A loop phenylalanine, lying beside a patch of helical leucines, marked the site on the bacterial DNA N-6-adenine-methyltransferase (Dam) where a 65-residue minibinder was docked. All structures and outcomes here were computed, and none was tested at the bench.

Target sequence: MASIAPPAHTRNAETTDSWITPPGIINDLGPFDLDPCACEPQPWACAKRQYTESDNGLLLPWDGFVWCNPPYGKLMTHWLNRMALHSNGIALVFARTETRSFFADVWPFASSLLFIKGRLTFYRPDGSKPKEGHNSGGPSVLIGYGDEAERRLANSSIAGQLIKTIRKTN

Starting binder: MRRSEEEASRRRRRRLFILMLRLRSLLSLIPEPKSGGSDGSEEDFEDVIRKMMIAFAALRDLRRR

This is the structural model for those sequences.
Amino acid sequence: MASIAPPAHTRNAETTDSWITPPGIINDLGPFDLDPCACEPQPWACAKRQYTESDNGLLLPWDGFVWCNPPYGKLMTHWLNRMALHSNGIALVFARTETRSFFADVWPFASSLLFIKGRLTFYRPDGSKPKEGHNSGGPSVLIGYGDEAERRLANSSIAGQLIKTIRKTN
Amino acid sequence: MRRSEEEASRRRRRRLFILMLRLRSLLSLIPEPKSGGSDGSEEDFEDVIRKMMIAFAALRDLRRR
């Protein structure tokens, strides 16, 4: 039986909101217990358990150490809100440090941030890389929530600058 | 060890603290009745409702201990 071109549902998996985390980052920072917004299809697991986009993982039970590479768009602020409330995990987002989202759910509650040196090349849902010279289009930051996340970012070999927040109370 | 228990306790207190801050913020967004008939955006209400649902999900996670 001869193979033919990928089905049309592959195009839905390639939406601009569904970018796959490079496996080197997961290997360096892992293991993770839950990935509540896993892309489907997903070429590799980021955690022991996953909720997919169809599972509405934002509202499902979260337990353990969480990895979250949230979809970009108007829902990202809600994912960061849940990460801050869970306070035990690492999120990967663009470093848009001046946004309402950052001031609501990152700066007040993150234990540390690792600003990644250079630009990441995110993988497509089928596991392929974009063409050489095409990267994320923006700087990336790893946001640590909680003591374990702080330790993992501090011990990471990912090239970047680690910053610990001091909450301004006056 | 005792350090592991202290870390779990600190995490629980942080979760509760953040939850209380969110609930207080959400209460300040409830519109007051007005004689002028002002309207809020449906997108604003949907956003607030979603934030409330997330807060209840986080509360559920805290209570499962």
């Amino acid at each position: 039986m001869a193979s033919i071109a990928p089905p049309a549902h592959t195009r839905n998996a390639e939406t601009t909101d569904s970018w796959i985390t490079p496996p080197g980052i997961i290997n360096d920072l892992g293991p993770f217990d839950l990935d509540p917004c896993a892309c489907e299809p997903q070429p590799w697991a980021c955690a022991k358990r996953q909720y997919t986009e169809s599972d509405n993982g934002l509202l499902l039970p979260w337990d353990g150490f969480v990895w979250c590479n949230p979809p970009y768009g108007k829902l990202m602020t809600h994912w960061l809100n849940r990460m801050a409330l869970h306070s035990n995990g690492i999120a990967l987002v663009f470093a848009r440090t001046e946004t309402r989202s950052f001031f609501a759910d990152v700066w007040p509650f993150a234990s540390s941030l690792l600003f990644i040196k250079g630009r990441l090349t995110f993988y497509r849902p089928d596991g392929s890389k974009p063409k050489e010279g095409h990267n994320s289009g923006g700087p990336s930051v790893l946001i640590g929530y909680g003591d374990e996340a702080e330790r993992r970012l501090a011990n990471s070999s990912i090239a970047g600058q680690l910053i610990k927040t001091i909450r301004k109370t006056n | 060890m005792r350090r592991s228990e202290e870390e779990a306790s600190r995490r629980r207190r942080r979760r509760l603290f953040i939850l209380m801050l969110r609930l207080r913020s959400l209460l300040s967004l409830i519109p007051e009745p007005k004689s002028g008939g002002s309207d809020g955006s449906e997108e604003d209400f949907e956003d607030v409702i979603r934030k409330m649902m997330i807060a209840f999900a986080a509360l559920r996670d805290l209570r499962r201990r």

The binder's first helix ran across target Leu85, His86 and Phe109, and its second across target Leu59, Pro61, His78 and Arg82. Every substitution was in the binder, and each step was compared with the parent sequence, the best design up to then.

Step 1 was Ser25→Arg, at a first-helix position with no lasting target contact. The binder bearing it was predicted to underperform the parent sequence and was dropped. The arginine found no partner either, and small changes elsewhere did not clearly explain the decline.

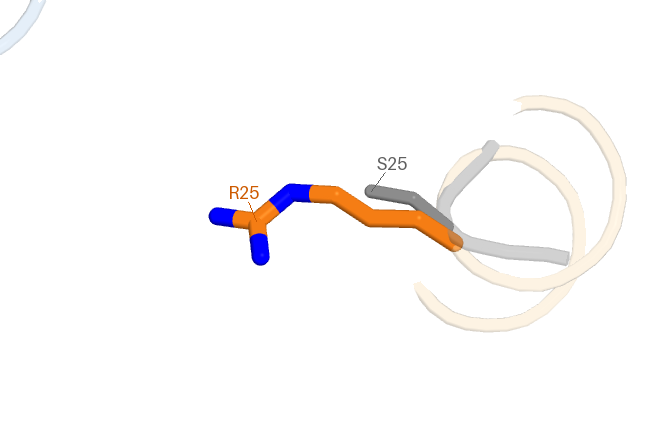
Ser25→Arg, with the old side chain gray and the new one orange; target residues, otherwise blue, were too distant to draw. The close-ups each come from a single predicted structure, whose polar contacts are dashed; the text counts only contacts that most of the models share.

Step 2 was Asp61→Asn in the second helix. The aspartate had rested against target Pro61 and Trp62, hydrogen-bonded to the Trp62 backbone and formed a salt bridge with target Arg82. The variant's affinity was estimated to be far below that of the parent sequence. It could not be placed reliably on the target. Asparagine keeps the shape but loses the charge, so the salt bridge probably mattered.

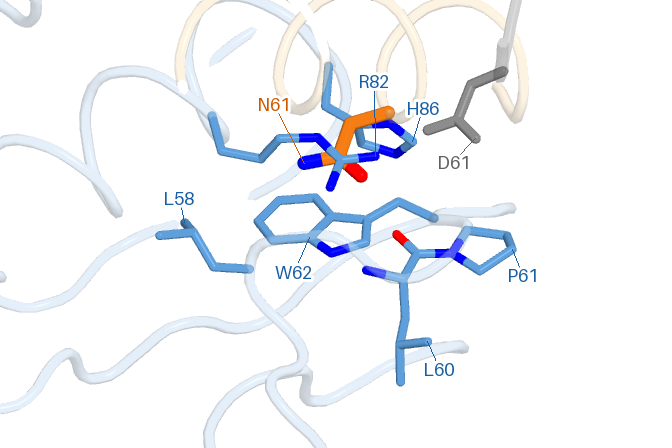
Asp61→Asn, laid onto the parent pose, near target Pro61, Trp62 and Arg82.

Step 3 combined Arg11→Leu, Arg22→His, Asp47→Ser and Arg50→Leu. In the first helix, Arg11 had touched target Asn88, and Arg22 had engaged the target's Ala104 backbone, Asp105 charge and Phe109 ring. In the second, Asp47 had hydrogen-bonded to target His78, and Arg50 had lain against target Leu75 and His78. The set was worth a look, because it improved predicted binding, and it became the parent sequence.

Leu11 covered target Ser87 and Asn88, while His22 hydrogen-bonded to target Asn81 and Asp105 and met Leu85 and Phe109. Ser47 only grazed target His78, and Leu50 settled against target Leu58 and His78. Shorter, uncharged side chains may have suited this partly nonpolar surface, though no substitution could be credited alone.

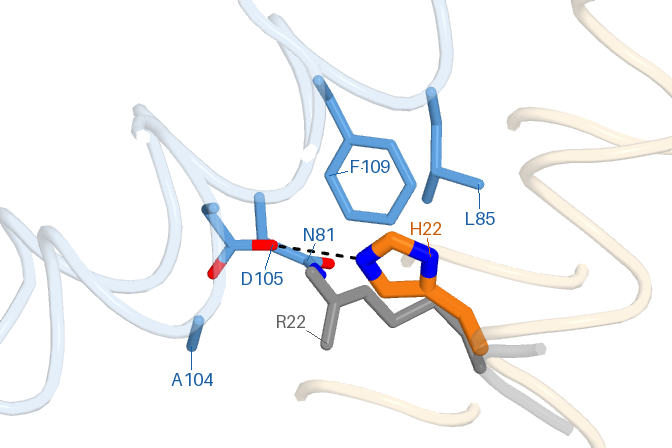
Arg22→His among target Asn81, Leu85, Asp105 and Phe109.

Step 4 made Arg14→Tyr, Ala57→Val, Asp61→Gln and Arg65→Tyr. Arg14 had hydrogen-bonded to target Ser87 and the Phe109 backbone, Ala57 had touched target Leu59, Asp61 had paired with target Arg82, and terminal Arg65 had been free. Grafting these onto the parent sequence greatly loosened its modelled grip. Tyr14 lay against target Ser87 without either hydrogen bond, and Gln61 reduced the salt bridge to a hydrogen bond. Binder Arg60 also lost its bonds to the target backbone. Any of these polar losses could have contributed.

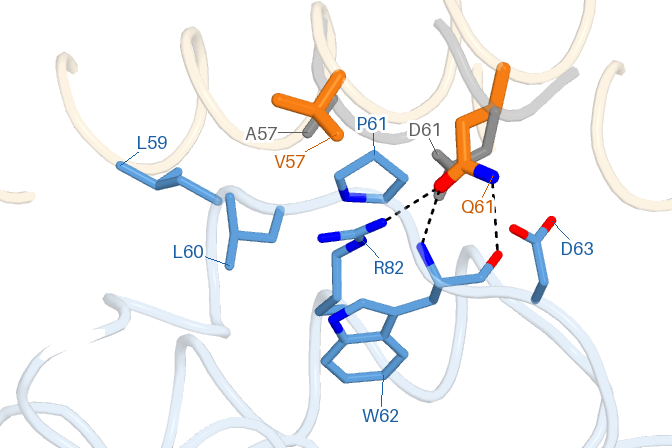
Asp61→Gln and Ala57→Val beside target Leu59, Pro61, Trp62 and Arg82.

Step 5 was Arg15→Tyr, where the first-helix arginine had hydrogen-bonded to both the backbone and side chain of target His86. The binder bearing it fell far short of the parent sequence in the prediction. Tyr15 turned to target Leu85, and binder Leu11 and Arg14 lost contacts with the target's Ser87–Asn88 loop. The arginine had probably held this stretch in place, and new second-helix contacts did not compensate.

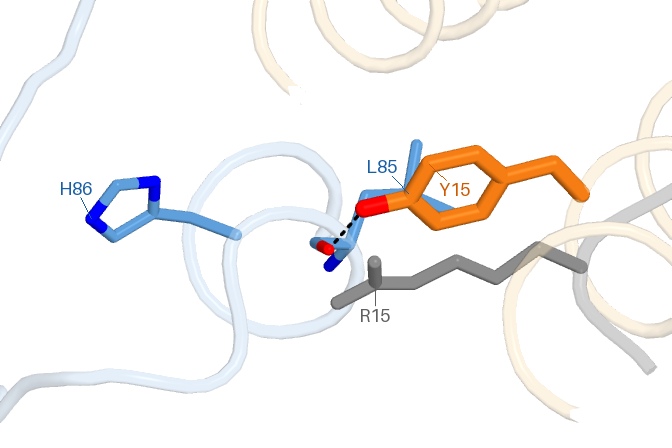
Arg15→Tyr near target Leu85 and His86, with the old binder laid onto the new pose.

Step 6 paired Glu43→Ala with Ala55→Leu in the second helix. Glu43 had had no regular partner, and Ala55 had only brushed target Leu85. Estimated affinity was close to that of the parent sequence, which was retained. Even the larger leucine merely brushed the same residue, suggesting that both positions were peripheral.

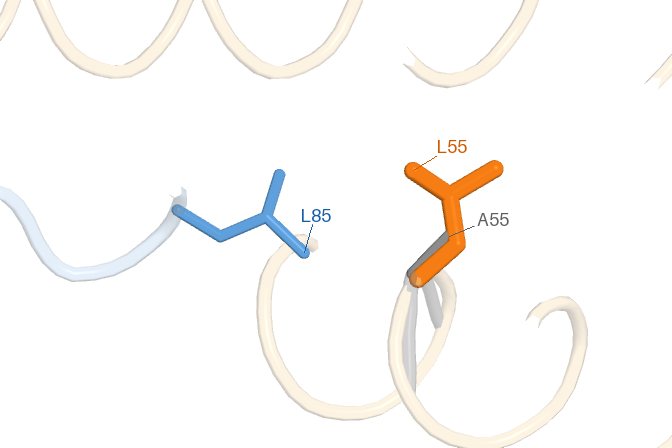
Ala55→Leu beside target Leu85.

Step 7 was Ala58→Gln, at a second-helix residue resting on target Leu85. It was worth a look, because the added bulk did not move predicted binding. Gln58 gained a hydrogen bond to the target's Leu85 backbone while binder Asp61 lost its packing against target Trp62, possibly an even trade. It was not carried forward.

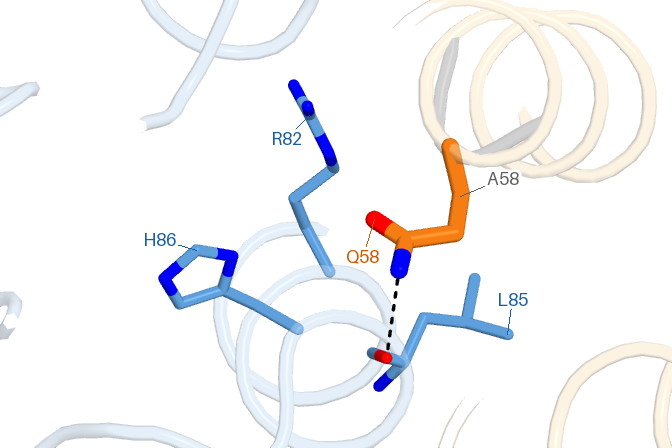
Ala58→Gln near target Arg82, Leu85 and His86.

Step 8 combined Arg14→Gln, His22→Asn, Ser41→Glu and Met53→Phe. Arg14 had bonded to target Ser87 and Phe109, His22 to target Asn81 and Asp105, and the Ser41 backbone to target Arg100; Met53 had touched target Leu59. Grafting on these four sharply weakened the predicted hold. No trustworthy pose emerged, so the loss could not be traced to any one contact.

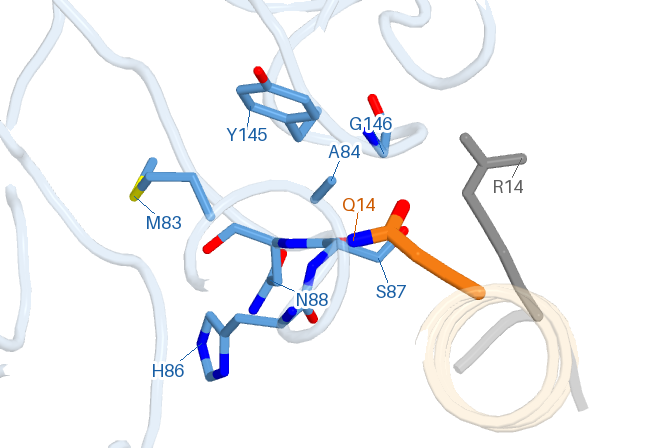
Arg14→Gln, laid onto the parent pose, near target His86, Ser87 and Asn88.

Step 9 made Leu21→Ile and His22→Tyr. Both old residues had touched target Phe109, with the histidine also reaching target Asn81, Leu85 and Asp105. The binder bearing the pair was predicted to outperform the parent sequence and replaced it. Ile21 stayed on target Phe109. Tyr22 spread over target Asn81, Ala84, Leu85 and Phe109 and hydrogen-bonded to Asp105 and the Ala104 backbone. A larger ring with a polar tip plausibly suited this nonpolar patch and its polar rim, although the tyrosine was not tested alone. Binder Arg14 meanwhile exchanged its bond to target Phe109 for a salt bridge with target Asp147.

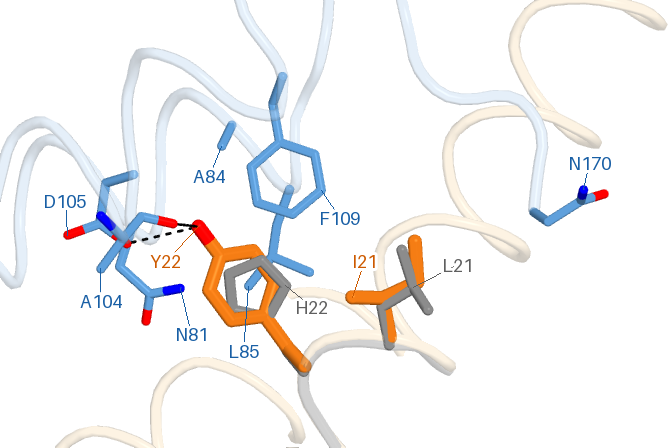
His22→Tyr and Leu21→Ile among target Asn81, Leu85, Asp105 and Phe109.

Step 10 was Arg14→Lys, at the residue now paired with target Asp147. The variant's affinity was estimated to be lower than that of the parent sequence. Lys14 lost the salt bridge and only skimmed target Ser87 and Gly146. Positive charge alone seemed insufficient without arginine's reach and multiple hydrogen-bond donors.

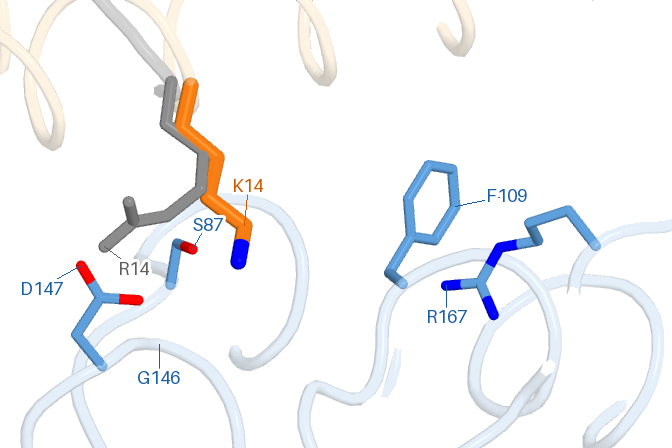
Arg14→Lys near target Ser87, Gly146 and Asp147.

Step 11 was Ile18→Val, where the first helix pressed on target Leu85 and Phe109. It merited a look, because removing a carbon left computed binding about the same. Valine kept both contacts and also touched target Ala84, so either branched side chain apparently fitted. The parent sequence kept Ile18.

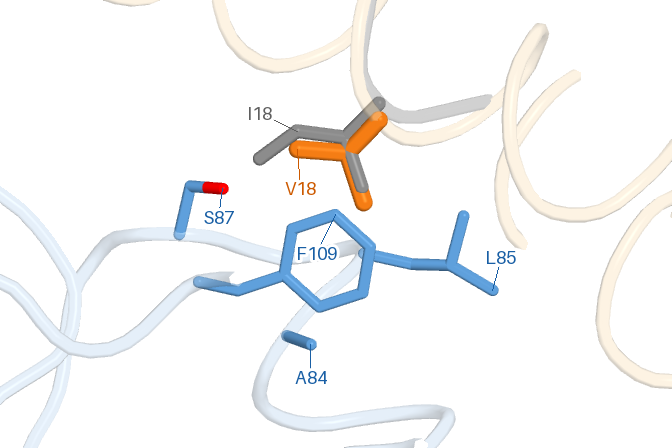
Ile18→Val against target Ala84, Leu85 and Phe109.

Step 12 combined Arg2→Lys and Asp39→Glu in loops with Arg14→Lys and Phe17→Arg in the first helix. Only Arg14 had had a steady partner, target Asp147. Grafting the set onto the parent sequence greatly loosened its predicted grip. None of the new residues engaged the target, binder Leu11 left target Ser87 and Asn88, and binder Arg15 lost a bond to target His86. Lys14 had been unfavorable alone, but the larger drop suggested that the others added to the cost.

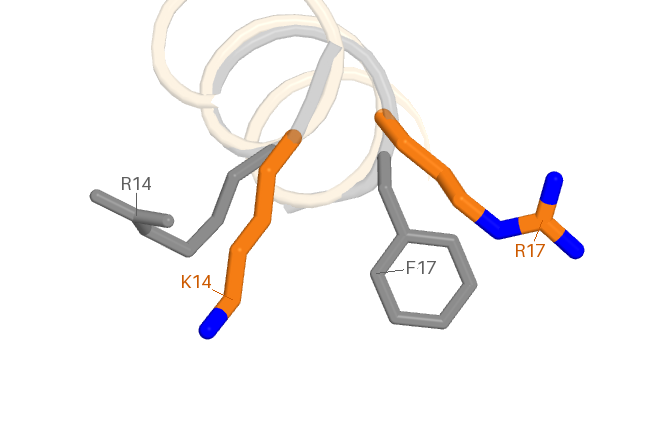
Arg14→Lys and Phe17→Arg, with the old binder laid onto the new pose and no target residue near enough to draw.

Step 13 returned to Ser25→Arg, with the serine still making no stable contact. The binder bearing it outperformed the parent sequence in the prediction and was carried forward. This time Arg25 lay against target Ala104 and Phe109 and hydrogen-bonded to the Ala104 backbone. Binder Tyr22 gave up its own bond to that backbone, and Arg14 lost its salt bridge. The substitutions adopted since step 1, perhaps Ile21 and Tyr22 one helical turn away, had presumably given the arginine a place to settle.

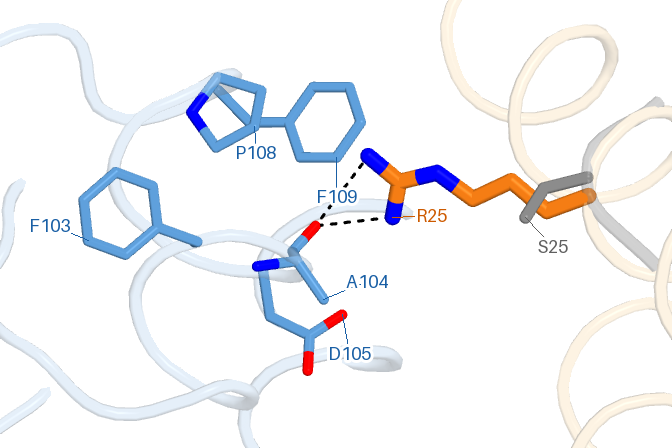
Ser25→Arg beside target Ala104, Asp105 and Phe109.

Step 14 made Glu7→Met, Arg14→Tyr, Tyr22→Phe and Met53→Gln. Glu7 had formed a salt bridge with target Arg151, Arg14 had bonded to the target's Phe109 backbone, Tyr22 had bonded to target Asp105 from its nonpolar seat, and Met53 had touched target Leu59. Estimated affinity was much lower than that of the parent sequence. The binder shifted, leaving Met7 and Phe22 without steady contacts, while Tyr14 met target Ser87 and Gln53 stayed on target Leu59. Losing three polar anchors together may have displaced the first helix.

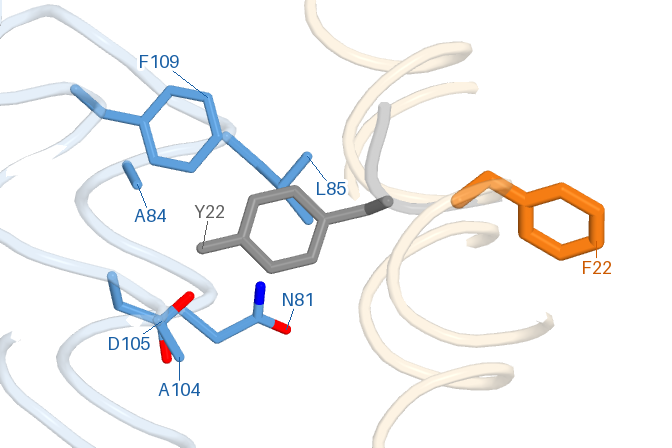
Tyr22→Phe with target Asn81, Leu85, Asp105 and Phe109.

Step 15 repeated Ile18→Val, with the isoleucine now touching target Ala84, Leu85 and Phe109. It was worth a second look, because predicted binding again did not move. Valine preserved all three contacts, which likely explained the tolerance. The parent sequence stood.

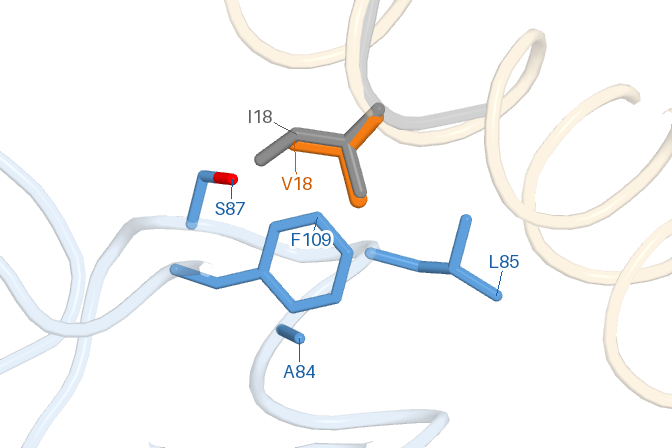
Ile18→Val among target Ala84, Leu85, Ser87 and Phe109.

Step 16 paired Ile21→Ser with Ala57→Pro, whose old side chains had touched target Phe109 and Leu59, respectively. Grafting them on severely weakened the modelled grip. The variant had no dependable pose. Serine offers little nonpolar surface and proline disrupts helices, so either could have been responsible.

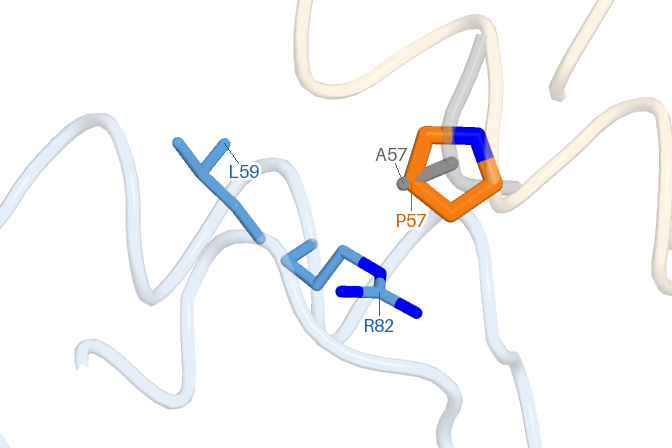
Ala57→Pro near target Leu59 and Arg82.

Step 17 combined Arg13→Glu, Ile18→Val, Tyr22→His and Arg60→Ala. Arg13 had been free, Ile18 and Tyr22 had shared target Ala84, Leu85 and Phe109, and Arg60 had bonded to the backbone of target Leu59 and Leu60. The binder bearing these was predicted to underperform the parent sequence. Ala60 made no lasting contact, and neither Val18 nor His22 reached target Ala84, although binder Arg25 gained a salt bridge with target Asp105. Since valine alone had been tolerated, positions 22 and 60 were the likelier causes.

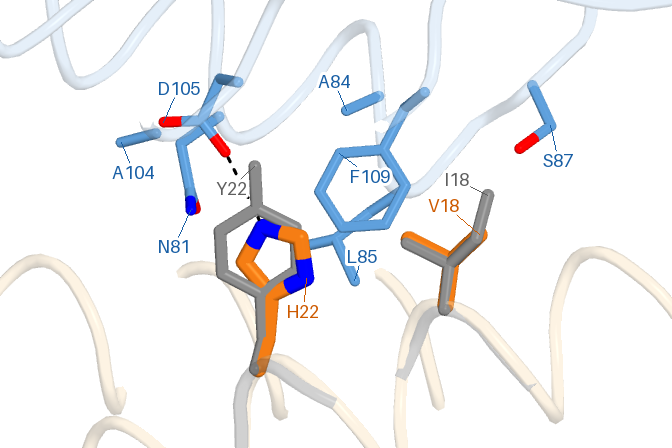
Tyr22→His and Ile18→Val near target Ala84, Leu85, Asp105 and Phe109.

Step 18 made Ile18→Leu, Tyr22→Ser, Ala55→Val and Ala58→Val. All four old residues had bordered target Leu85, Ala55 only faintly, and the first two had also covered target Ala84 and Phe109. The variant's affinity was estimated to be far lower than that of the parent sequence. Ser22 scarcely reached the target, Leu18 lost target Ala84, and binder Ile21 and Arg25 came off target Phe109, though Val58 added a contact with target Arg82. Removing the ring may have undone the surrounding cluster, but that substitution was not isolated.

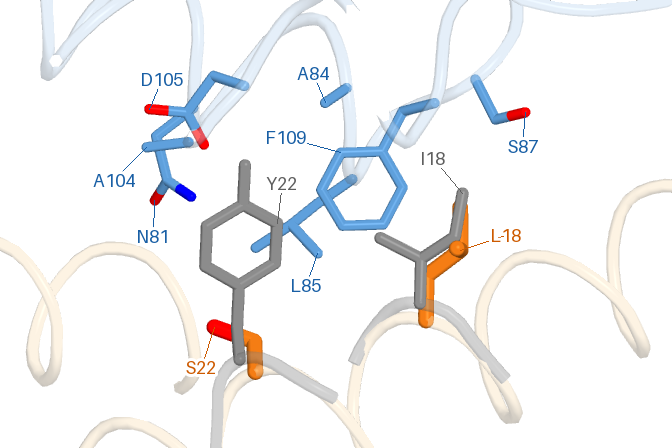
Ile18→Leu and Tyr22→Ser with target Asn81, Ala84, Leu85 and Phe109.

The best design came from step 13 and carried Arg11→Leu, Leu21→Ile, Arg22→Tyr, Ser25→Arg, Asp47→Ser and Arg50→Leu. It was predicted to bind far better than the starting binder, with a confidently modelled interface.

Final binder: MRRSEEEASRLRRRRLFILMIYLRRLLSLIPEPKSGGSDGSEEDFESVILKMMIAFAALRDLRRR

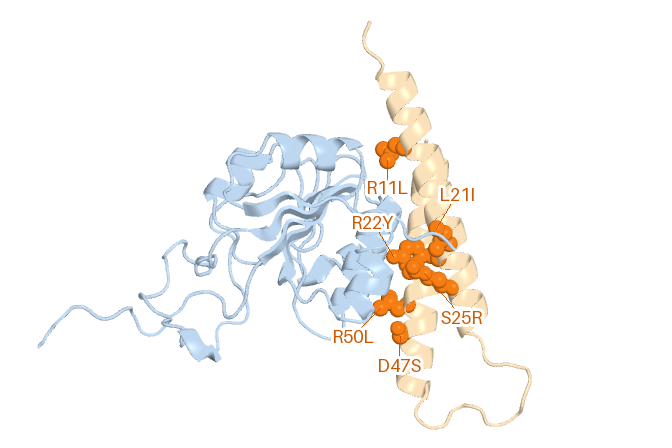
The final complex, with the target pale blue, the binder pale orange and side chains differing from the start as orange spheres.

The predictions favored a binder that covered target Ala84, Leu85 and Phe109 with isoleucine or valine at position 18, a branched nonpolar residue at 21, and tyrosine at 22 reaching target Asp105. Arginine at 25 helped only in the later background. Around this core they favored binder Arg14 and Arg15 as hydrogen-bond donors and a negative charge at 61 facing target Arg82. With less direct evidence, they also favored leucines at 11 and 50 and arginine at 60. They disfavored lysine at 14, tyrosine at 15 and neutral amides at 61, as well as combinations that stripped Tyr22 of its ring or hydroxyl or put proline in the second helix.